The target is a bacterial DnaJ domain-containing protein.

Target sequence: MEFEDLREALDVFSLTGKASLQEIKARHRALVKRHHPDAGGSENDRIREINAAYQILLAYCRDYRFSFSREEFLEQRPEERLRQQFAQDPIWGG

Starting nanobody, numbered sequentially along its chain: DVQLVESGGGLVQPGGSLRLSCAYSGSSYVRIAIDWYRQAPGKERELVAGIFFFRGSDADSTNYADSVKGRFTISRDSAKNTVYLQMNSLKPEDTAVYYCNAKLYSKYDREEYWGQGTQVTVSS

The two are predicted to dock like this:
């Protein structure tokens, strides 16, 4: 997989920022529903394009190397970062 | 300039097998559809099998006409820039000229190219 494949797949999904795997899967379902022949869609090439792009996005996510550091965990969970900040404050925390 | 070169056609007995090849070159496009069509004398050209892929990826999306499902398989070799149509359990009804079609997509453009055709004849 080359970067241009990923960029083109993101364009097919209209994804321009950060997205979770769940958001990618939801977008896939919406695109398939919109373009499916049974739902009034007539674009067989479009369905094939969507499915090929989806497999690229899934492969990128599957092979993604996560950091399991405290910093990355809190970066992904702003509400937990705030909770810990308040818990450590001697005036406001417990 | 995009070039499509089909090969692998020929004469075969009913029940036999053939493998068609479509070599594609000269494209900078990433989103590619390669489809096999066939046309028998006096009939309209019909879709047989197709594959949609991104040039640098292993991810493929394939489709087949109902009349060939279970007998024909479309695949590709990205290192050789070639799409294959494996045709098994051939019937006289499969006799036709087989054409490779390429559709090349970008965000703003679509281009379409046809190969010259390769004859497949299934006869005793």
């Amino acid at each position: 997989m080359e970067f241009e494949d990923l960029r083109e797949a993101l364009d097919v999904f209209s994804l321009t920022g950060k997205a979770s795997l769940q958001e990618i899967k939801a977008r896939h379902r919406a695109l398939v529903k919109r373009h499916h022949p049974d739902a009034g869609g007539s674009e067989n090439d479009r369905i094939r394009e969507i499915n090929a792009a989806y497999q690229i996005l899934l492969a990128y996510c599957r092979d993604y190397r996560f950091s399991f550091s405290r910093e990355e965990f809190l970066e992904q969970r702003p509400e937990e970062r705030l909770r810990q900040q308040f818990a450590q404050d001697p005036i406001w925390g417990g | 300039d995009v070039q499509l070169v089909e090969s692998g056609g020929g004469l075969v007995q009913p029940g036999g097998s053939l493998r068609l090849s479509c070599a594609y070159s000269g494209s900078s496009y990433v989103r590619i559809a390669i489809d096999w069509y066939r046309q028998a004398p006096g009939k309209e050209r019909e879709l047989v099998a197709g594959i949609f892929f991104f040039r640098g990826s292993d991810a493929d999306s394939t489709n087949y006409a109902d009349s060939v499902k279970g007998r024909f398989t479309i695949s590709r070799d990205s290192a050789k820039n070639t799409v294959y149509l494996q045709m098994n359990s051939l019937k006289p009804e499969d006799t036709a000229v087989y054409y490779c079609n390429a559709k090349l997509y970008s965000k703003y453009d679509r281009e379409e190219y046809w190969g010259q055709g390769t004859q497949v004849t299934v006869s005793s």

Every structure and binding outcome described here is a computational prediction, not a measurement.

## Step 1: Larger side chains in CDR2

What happens if the nanobody's second binding loop, CDR2, changes phenylalanine 52 to tryptophan and alanine 59 to glutamine? Predicted binding is much weaker. Originally, Phe52 rests against the target's Arg48 and Glu49, and Ala59 against its Gln55. The added bulk may not fit, but the variant cannot be placed reliably, and the starting design remains the baseline.

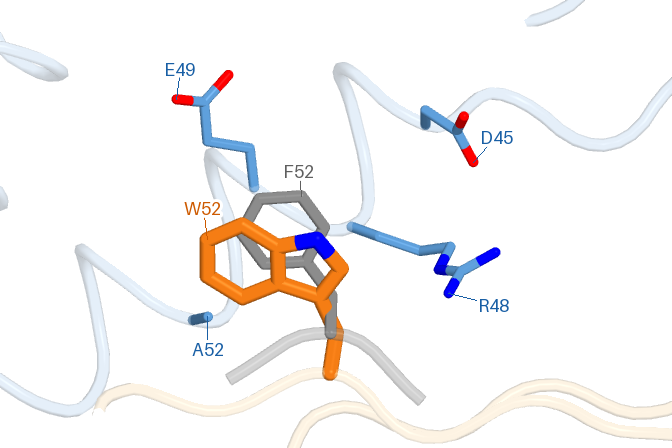
Phenylalanine 52 to tryptophan, with the old side chain gray, the new one orange, and target residues including Arg48 and Glu49 blue. Only one of the repeated predictions is pictured each time, with dashes for its possible hydrogen bonds; some don't hold up in repeat predictions, and the text doesn't count them.

## Step 2: Positions 33, 52 and 54

How about alanine 33 to threonine in CDR1, with phenylalanine 52 to histidine and phenylalanine 54 to leucine in CDR2? The combination is predicted to be strongly deleterious. Ala33 only grazes the target's Arg48, but Phe54 nestles between helical stretches of the target, touching Asp5, Glu8, Ala9, Ala52, Ala53 and Ile56. Leucine may fill that space poorly, though there is no dependable model to separate the edits.

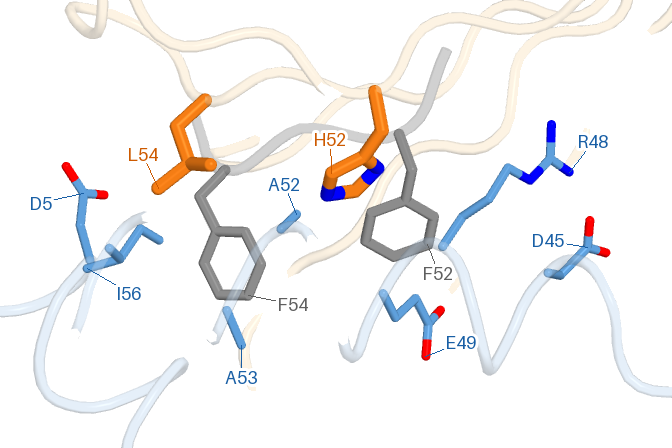
Phenylalanine 54 to leucine and phenylalanine 52 to histidine, near the target's Asp5, Arg48, Glu49 and Ile56.

## Step 3: Positions 56 and 110

What comes of glycine 56 to tyrosine in CDR2 and arginine 110 to lysine in CDR3? Predicted binding is improved, and both edits enter the baseline. Tyr56 keeps glycine's backbone hydrogen bonds to the target's Met1 and Asp5 while adding contact with its Glu2 and Asp5. Neither residue at 110 steadily touches the target, so the new ring is the likelier, though unproven, cause.

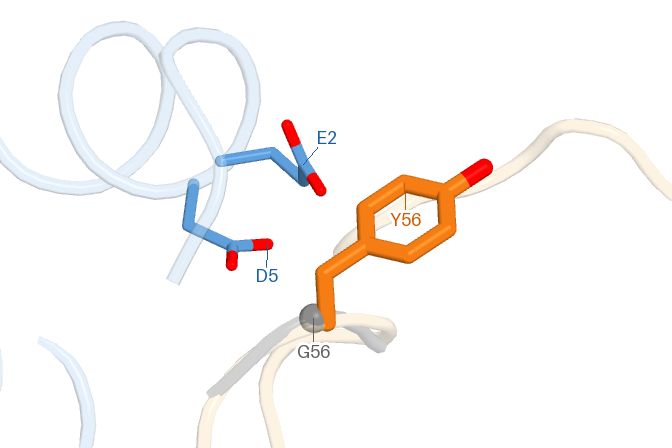
Glycine 56 to tyrosine, beside the target's Glu2 and Asp5.

## Step 4: Rings in place of charges

What if arginine 31 goes to histidine in CDR1 and lysine 103 to tyrosine in CDR3? This pair comes out far behind in the prediction. Arg31 forms salt bridges with the target's Glu8 and Glu49, and Lys103 with its Asp45. The variant's placement is uncertain, but removing positive charges from such an acidic site is a plausible cost.

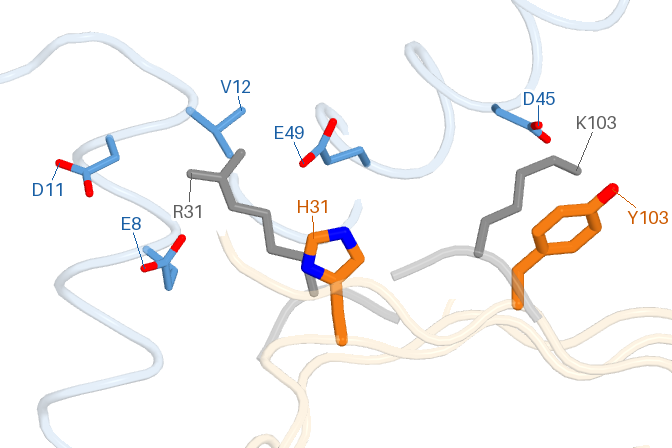
Arginine 31 to histidine and lysine 103 to tyrosine, with the target's Glu8, Asp45 and Glu49.

## Step 5: Positions 59 and 103

How do alanine 59 to isoleucine and lysine 103 to arginine fare? They are predicted to boost binding, and both are carried forward. Ile59 reaches the target's Ile56 as well as Gln55, adding a hydrophobic contact. Arg103 retains the salt bridge to the target's Asp45 and meets Ser42, although it also nears the target's positive Arg48. Either edit could account for the gain.

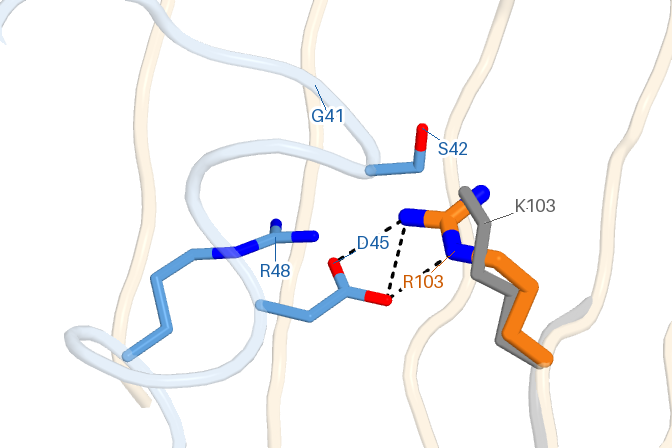
Lysine 103 to arginine, among the target's Gly41, Ser42, Asp45 and Arg48.

## Step 6: The CDR2 phenylalanines

What follows from phenylalanine 52 to valine and phenylalanine 54 to tyrosine? Predicted binding is sharply reduced, with no trustworthy arrangement of the complex. Valine may be too short to cover the target's Arg48 and Glu49, while tyrosine's hydroxyl may crowd the space around its Ala9 and Ala53.

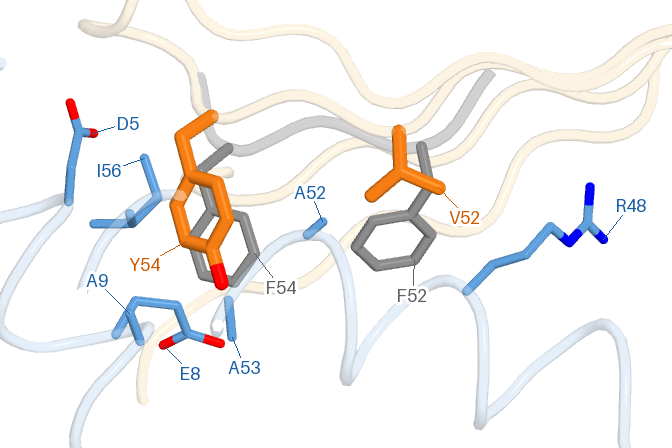
Phenylalanine 54 to tyrosine and phenylalanine 52 to valine, with the target's Ala9, Arg48, Ala53 and Ile56.

## Step 7: Positions 54 and 105

And phenylalanine 54 to asparagine, with tyrosine 105 to phenylalanine in CDR3? These edits are predicted to diminish binding greatly. A small polar group replaces the nestled ring at 54, and position 105 loses the hydroxyl available to hydrogen-bond with the target's Asp45. Both could matter, but the new contacts cannot be read with confidence.

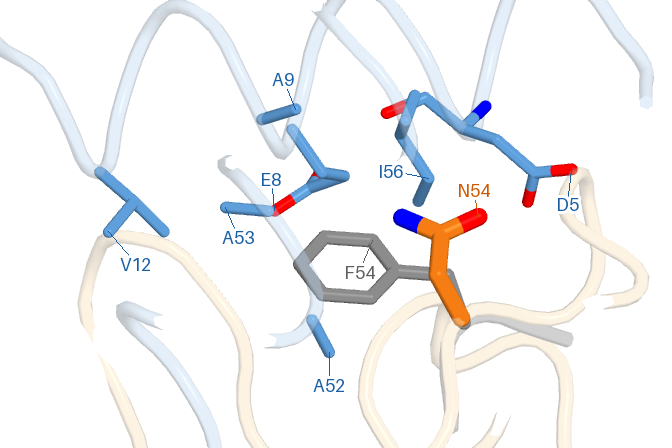
Phenylalanine 54 to asparagine, laid onto the earlier design's pose near the target's Ala9, Ala52, Ala53 and Ile56.

## Step 8: Positions 35, 107 and 110

What do aspartate 35 to asparagine in CDR1, plus lysine 107 to histidine and lysine 110 back to arginine in CDR3, do together? Predicted binding is stronger, making this the new baseline.

Asp35 forms a salt bridge with the target's Arg48 but sits near its negative Asp45. Neutral Asn35 hydrogen-bonds to both, probably relieving repulsion. His107 hydrogen-bonds to the target's Asp11, which lysine hardly reaches, and Arg110 makes a new hydrogen bond to its Ser42. The binder's Ala33 and Phe52 also settle against the target's Asp45, and framework Leu47 against its Asn44. The credit cannot be divided among the edits.

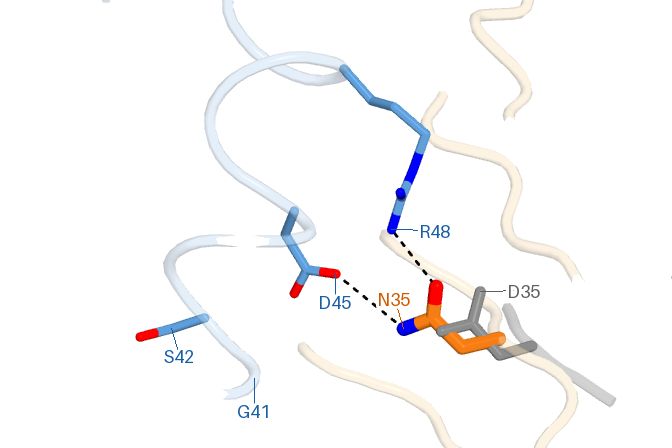
Aspartate 35 to asparagine, beside the target's Asp45 and Arg48.

## Step 9: Positions 30 and 59

Where do valine 30 to arginine in CDR1 and isoleucine 59 back to alanine leave the design? It comes out behind in the prediction. Arg30 keeps valine's contacts with the target's Glu4 and Glu8 and adds salt bridges to its Glu2 and Asp5, while Ala59 touches the same residues as isoleucine. However, the binder's Ala33 and Asn35 lose the target's Asp45, and Leu47 loses its Asn44. Those losses may outweigh the new charge pairs, and the baseline stands.

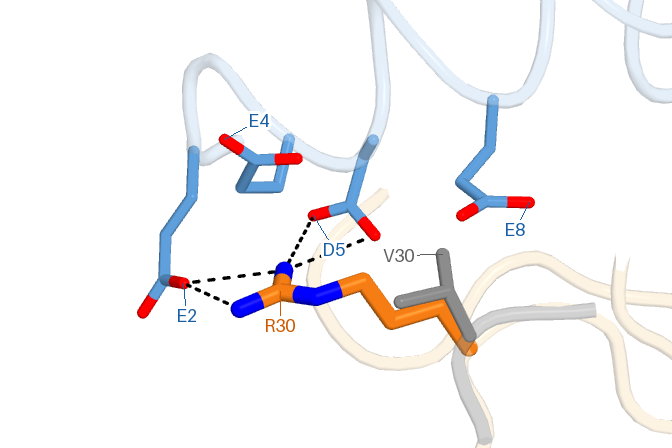
Valine 30 to arginine, with the target's Glu2, Glu4, Asp5 and Glu8.

## Step 10: An edit in each loop

What about valine 30 to lysine, phenylalanine 54 to isoleucine and histidine 107 to arginine? Predicted binding is far weaker. Arg107 turns the hydrogen bond with the target's Asp11 into a salt bridge, but Lys30 loses the target's Glu4, and Ile54 misses its Ala9 and Ala52. This suggests that shape matters at 54 alongside hydrophobicity.

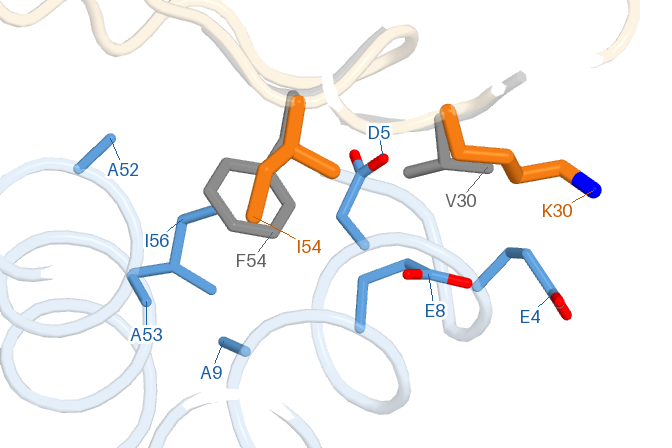
Phenylalanine 54 to isoleucine and valine 30 to lysine, near the target's Glu4, Glu8, Ala9 and Ala52.

## Step 11: Positions 30, 52 and 56

How does valine 30 to lysine do alongside phenylalanine 52 to histidine and tyrosine 56 to histidine? The set is predicted to be highly deleterious. Lys30 pairs with the target's Glu8 but approaches its positive Arg7. His52 gives up the target's Asp45 and Arg48 while gaining Ala52, and His56 keeps its backbone bonds but no longer lies against the target's Glu4 and Asp5. The smaller rings seem to cover this surface less well.

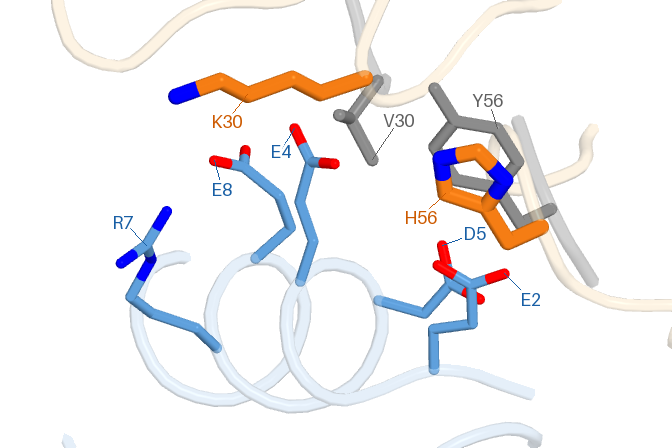
Tyrosine 56 to histidine and valine 30 to lysine, with the target's Glu2, Asp5, Arg7 and Glu8.

## Step 12: Positions 31 and 59

What is the effect of arginine 31 to serine and isoleucine 59 to leucine? Predicted binding is greatly reduced, and the modelled complex is unreliable. In this baseline, Arg31 bridges to the target's Glu8, Asp11 and Glu49 and leans on its Val12. Serine has neither the charge nor the reach, which probably matters more than reshaping the hydrophobic side chain at 59.

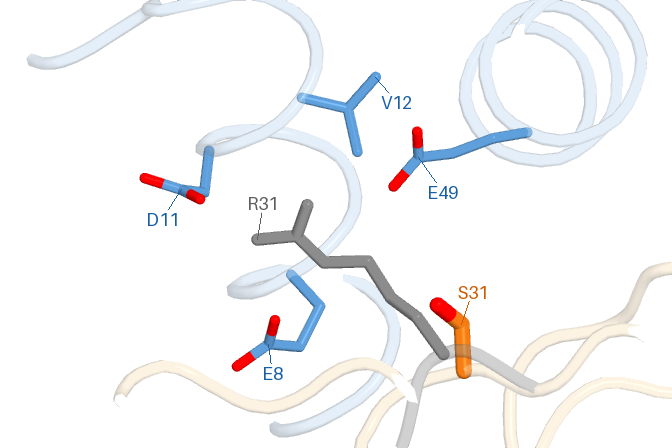
Arginine 31 to serine, overlaid on the earlier design's pose with the target's Glu8, Asp11, Val12 and Glu49.

## Step 13: Positions 31 and 50

What if arginine 31 goes to valine while glycine 50, in CDR2, goes to arginine? The variant falls far behind in the prediction and finds no convincing placement. Valine cannot make Arg31's salt bridges. Gly50 just brushes the target's Arg48, so an arginine there might add both crowding and repulsion.

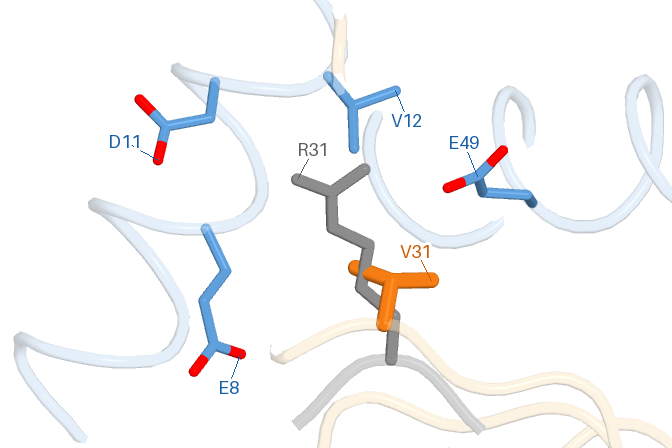
Arginine 31 to valine, near the target's Glu8, Asp11, Val12 and Glu49.

## Step 14: Positions 52 and 106

How does the design respond to phenylalanine 52 to leucine and, in CDR3, serine 106 to aspartate? Its predicted binding is much weaker. Leu52 still meets the target's Arg48 and Glu49 but loses Asp45, as do the binder's Ala33 and Asn35. Ser106 skims the target's Glu8, whereas Asp106 has no stable contact. Reduced coverage and extra negative charge may both contribute.

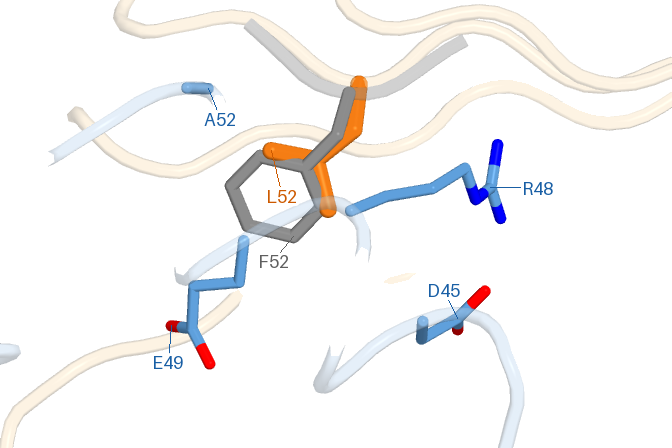
Phenylalanine 52 to leucine, beside the target's Asp45, Arg48, Glu49 and Ala52.

## Step 15: Positions 54, 105 and 106

What results from phenylalanine 54 to methionine, tyrosine 105 to arginine and serine 106 to threonine? Together they are predicted to diminish binding severely. Met54 keeps most of the ring's contacts but misses the target's Ala52, and Thr106 has no consistent partner. Arg105 abandons the target's Ser42 and Asp45 for a salt bridge with its Glu49, possibly offset by repulsion from its Arg46.

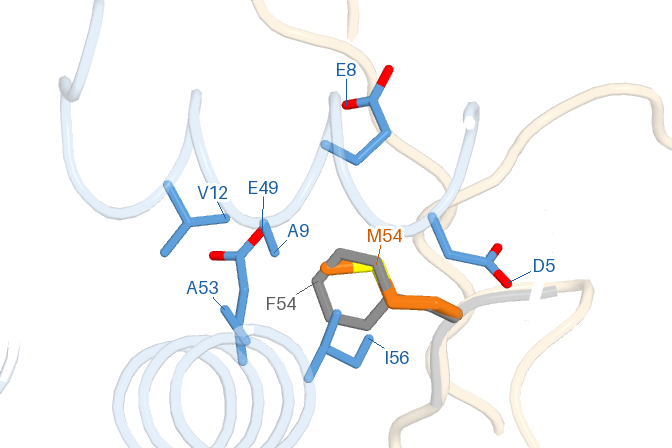
Phenylalanine 54 to methionine, among the target's Asp5, Glu8, Ala9, Ala53 and Ile56.

## Step 16: Neighbors in CDR3

And tyrosine 105 to alanine with serine 106 to arginine? Predicted binding is steeply reduced. Arg106 gains a salt bridge to the target's Glu4, but Ala105 loses tyrosine's hold on the target's Ser42 and Asp45. A charge pair elsewhere apparently does not replace that ring and its hydrogen bond.

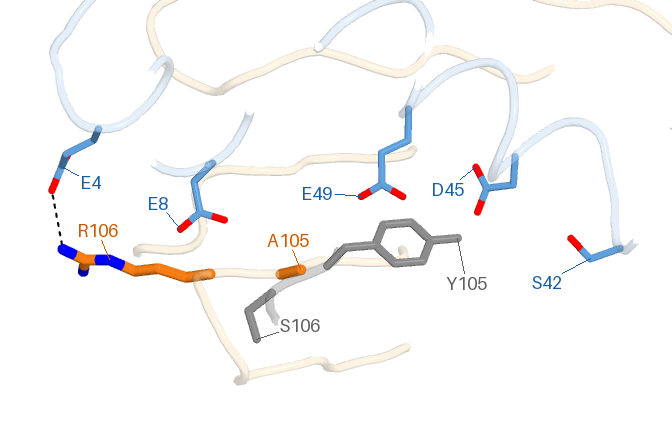
Tyrosine 105 to alanine and serine 106 to arginine, with the target's Glu4, Ser42 and Asp45.

## Step 17: Positions 52 and 105

How do phenylalanine 52 to tyrosine and tyrosine 105 to aspartate compare with the baseline? They come out far behind in the prediction. Tyr52 gains a hydrogen bond to the target's Glu49, but both edited positions lose its Asp45. Asp105 also lands close to that same Glu49, where like charges probably repel.

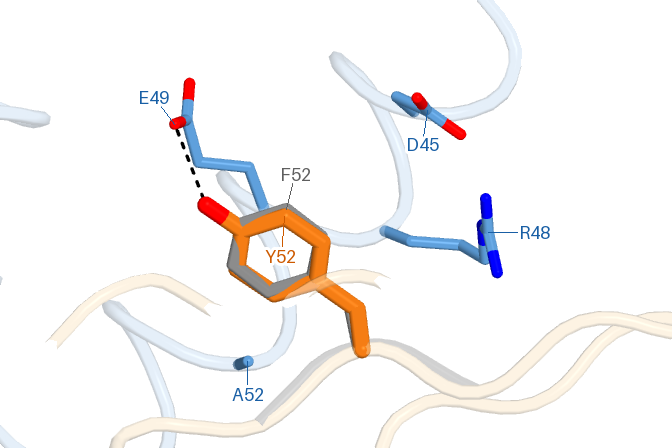
Phenylalanine 52 to tyrosine, near the target's Asp45, Arg48, Glu49 and Ala52.

## Step 18: Positions 54 and 57

What happens when phenylalanine 54 to asparagine is paired with serine 57 to valine, also in CDR2? The pair is predicted to be strongly deleterious, leaving the complex's geometry in doubt. Ser57 touches the target's Ile56 and bonds to its Asp5 through the backbone, which valine could in principle preserve. The missing ring at 54 is the likelier cause, as in step 7, though neither step isolates it.

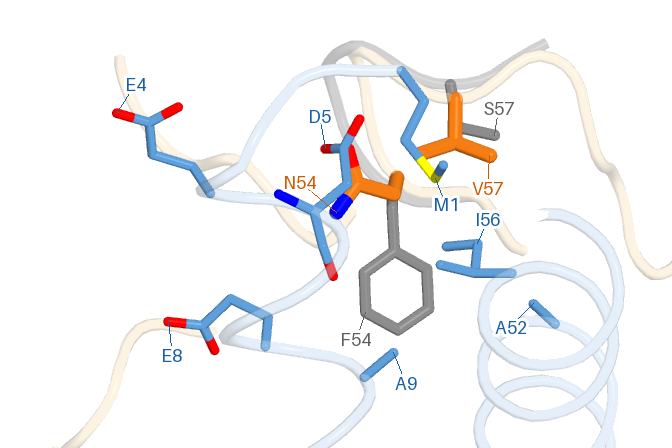
Phenylalanine 54 to asparagine and serine 57 to valine, placed on the earlier design's pose by the target's Asp5, Glu8 and Ile56.

## Step 19: Positions 58, 103 and 107

What of aspartate 58 to serine in CDR2, with arginine 103 to lysine and histidine 107 to lysine? Predicted binding is weaker, so the edits are not kept. Position 58 has no lasting target contact either way. Lys103 retains the salt bridge to the target's Asp45 but loses arginine's hydrogen bond to the Gly41 backbone, and Lys107 loses the bond to the target's Asp11. Hydrogen-bond geometry appears to count here beyond charge alone.

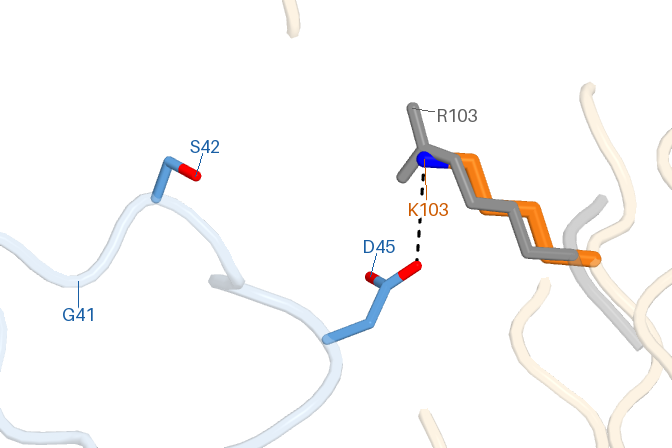
Arginine 103 to lysine, beside the target's Gly41, Ser42 and Asp45.

## The resulting design

The best design is the baseline from step 8, with much stronger predicted binding than the start and a confidently modelled interface. It carries aspartate 35 to asparagine, glycine 56 to tyrosine, alanine 59 to isoleucine, lysine 103 to arginine and lysine 107 to histidine. Position 110 is back to its original arginine.

Final sequence: DVQLVESGGGLVQPGGSLRLSCAYSGSSYVRIAINWYRQAPGKERELVAGIFFFRYSDIDSTNYADSVKGRFTISRDSAKNTVYLQMNSLKPEDTAVYYCNARLYSHYDREEYWGQGTQVTVSS

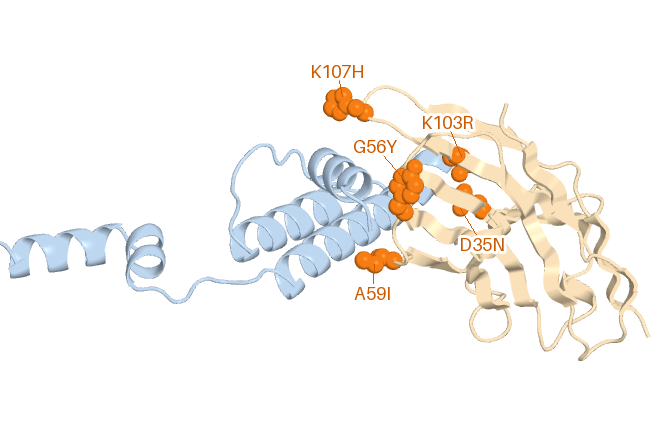
The final complex, with the target pale blue, the binder pale orange, and side chains that differ from the start as orange spheres.

## What this target wants from a binder

The predictions favor an interface built on the binder's Arg31, Phe52, Phe54 and Tyr105. Position 31 suits a long, positive side chain that reaches the target's Glu8, Asp11 and Glu49. Plain hydrophobic rings suit 52, across the target's Asp45, Arg48 and Glu49, and 54, against its Ala9, Ala52, Ala53 and Ile56. At 105, tyrosine both covers and hydrogen-bonds to the target's Asp45. Every variant that replaces one of these residues has far weaker predicted binding, though always with other edits present.

Around that core, the predictions favor a large aromatic at 56, a branched hydrophobic residue at 59, and well-placed hydrogen bonds: neutral Asn35 to the target's Asp45 and Arg48, Arg103 to its Gly41 alongside the Asp45 salt bridge, His107 to its Asp11, and Arg110 to its Ser42.

They disfavor replacing the core rings, even with close relatives, removing the charge at 31, and placing acids at 105 or 106. Although the site is acidic, extra salt bridges are not enough: variants that gain them while losing close contacts around the target's Asp45 come out behind in the prediction.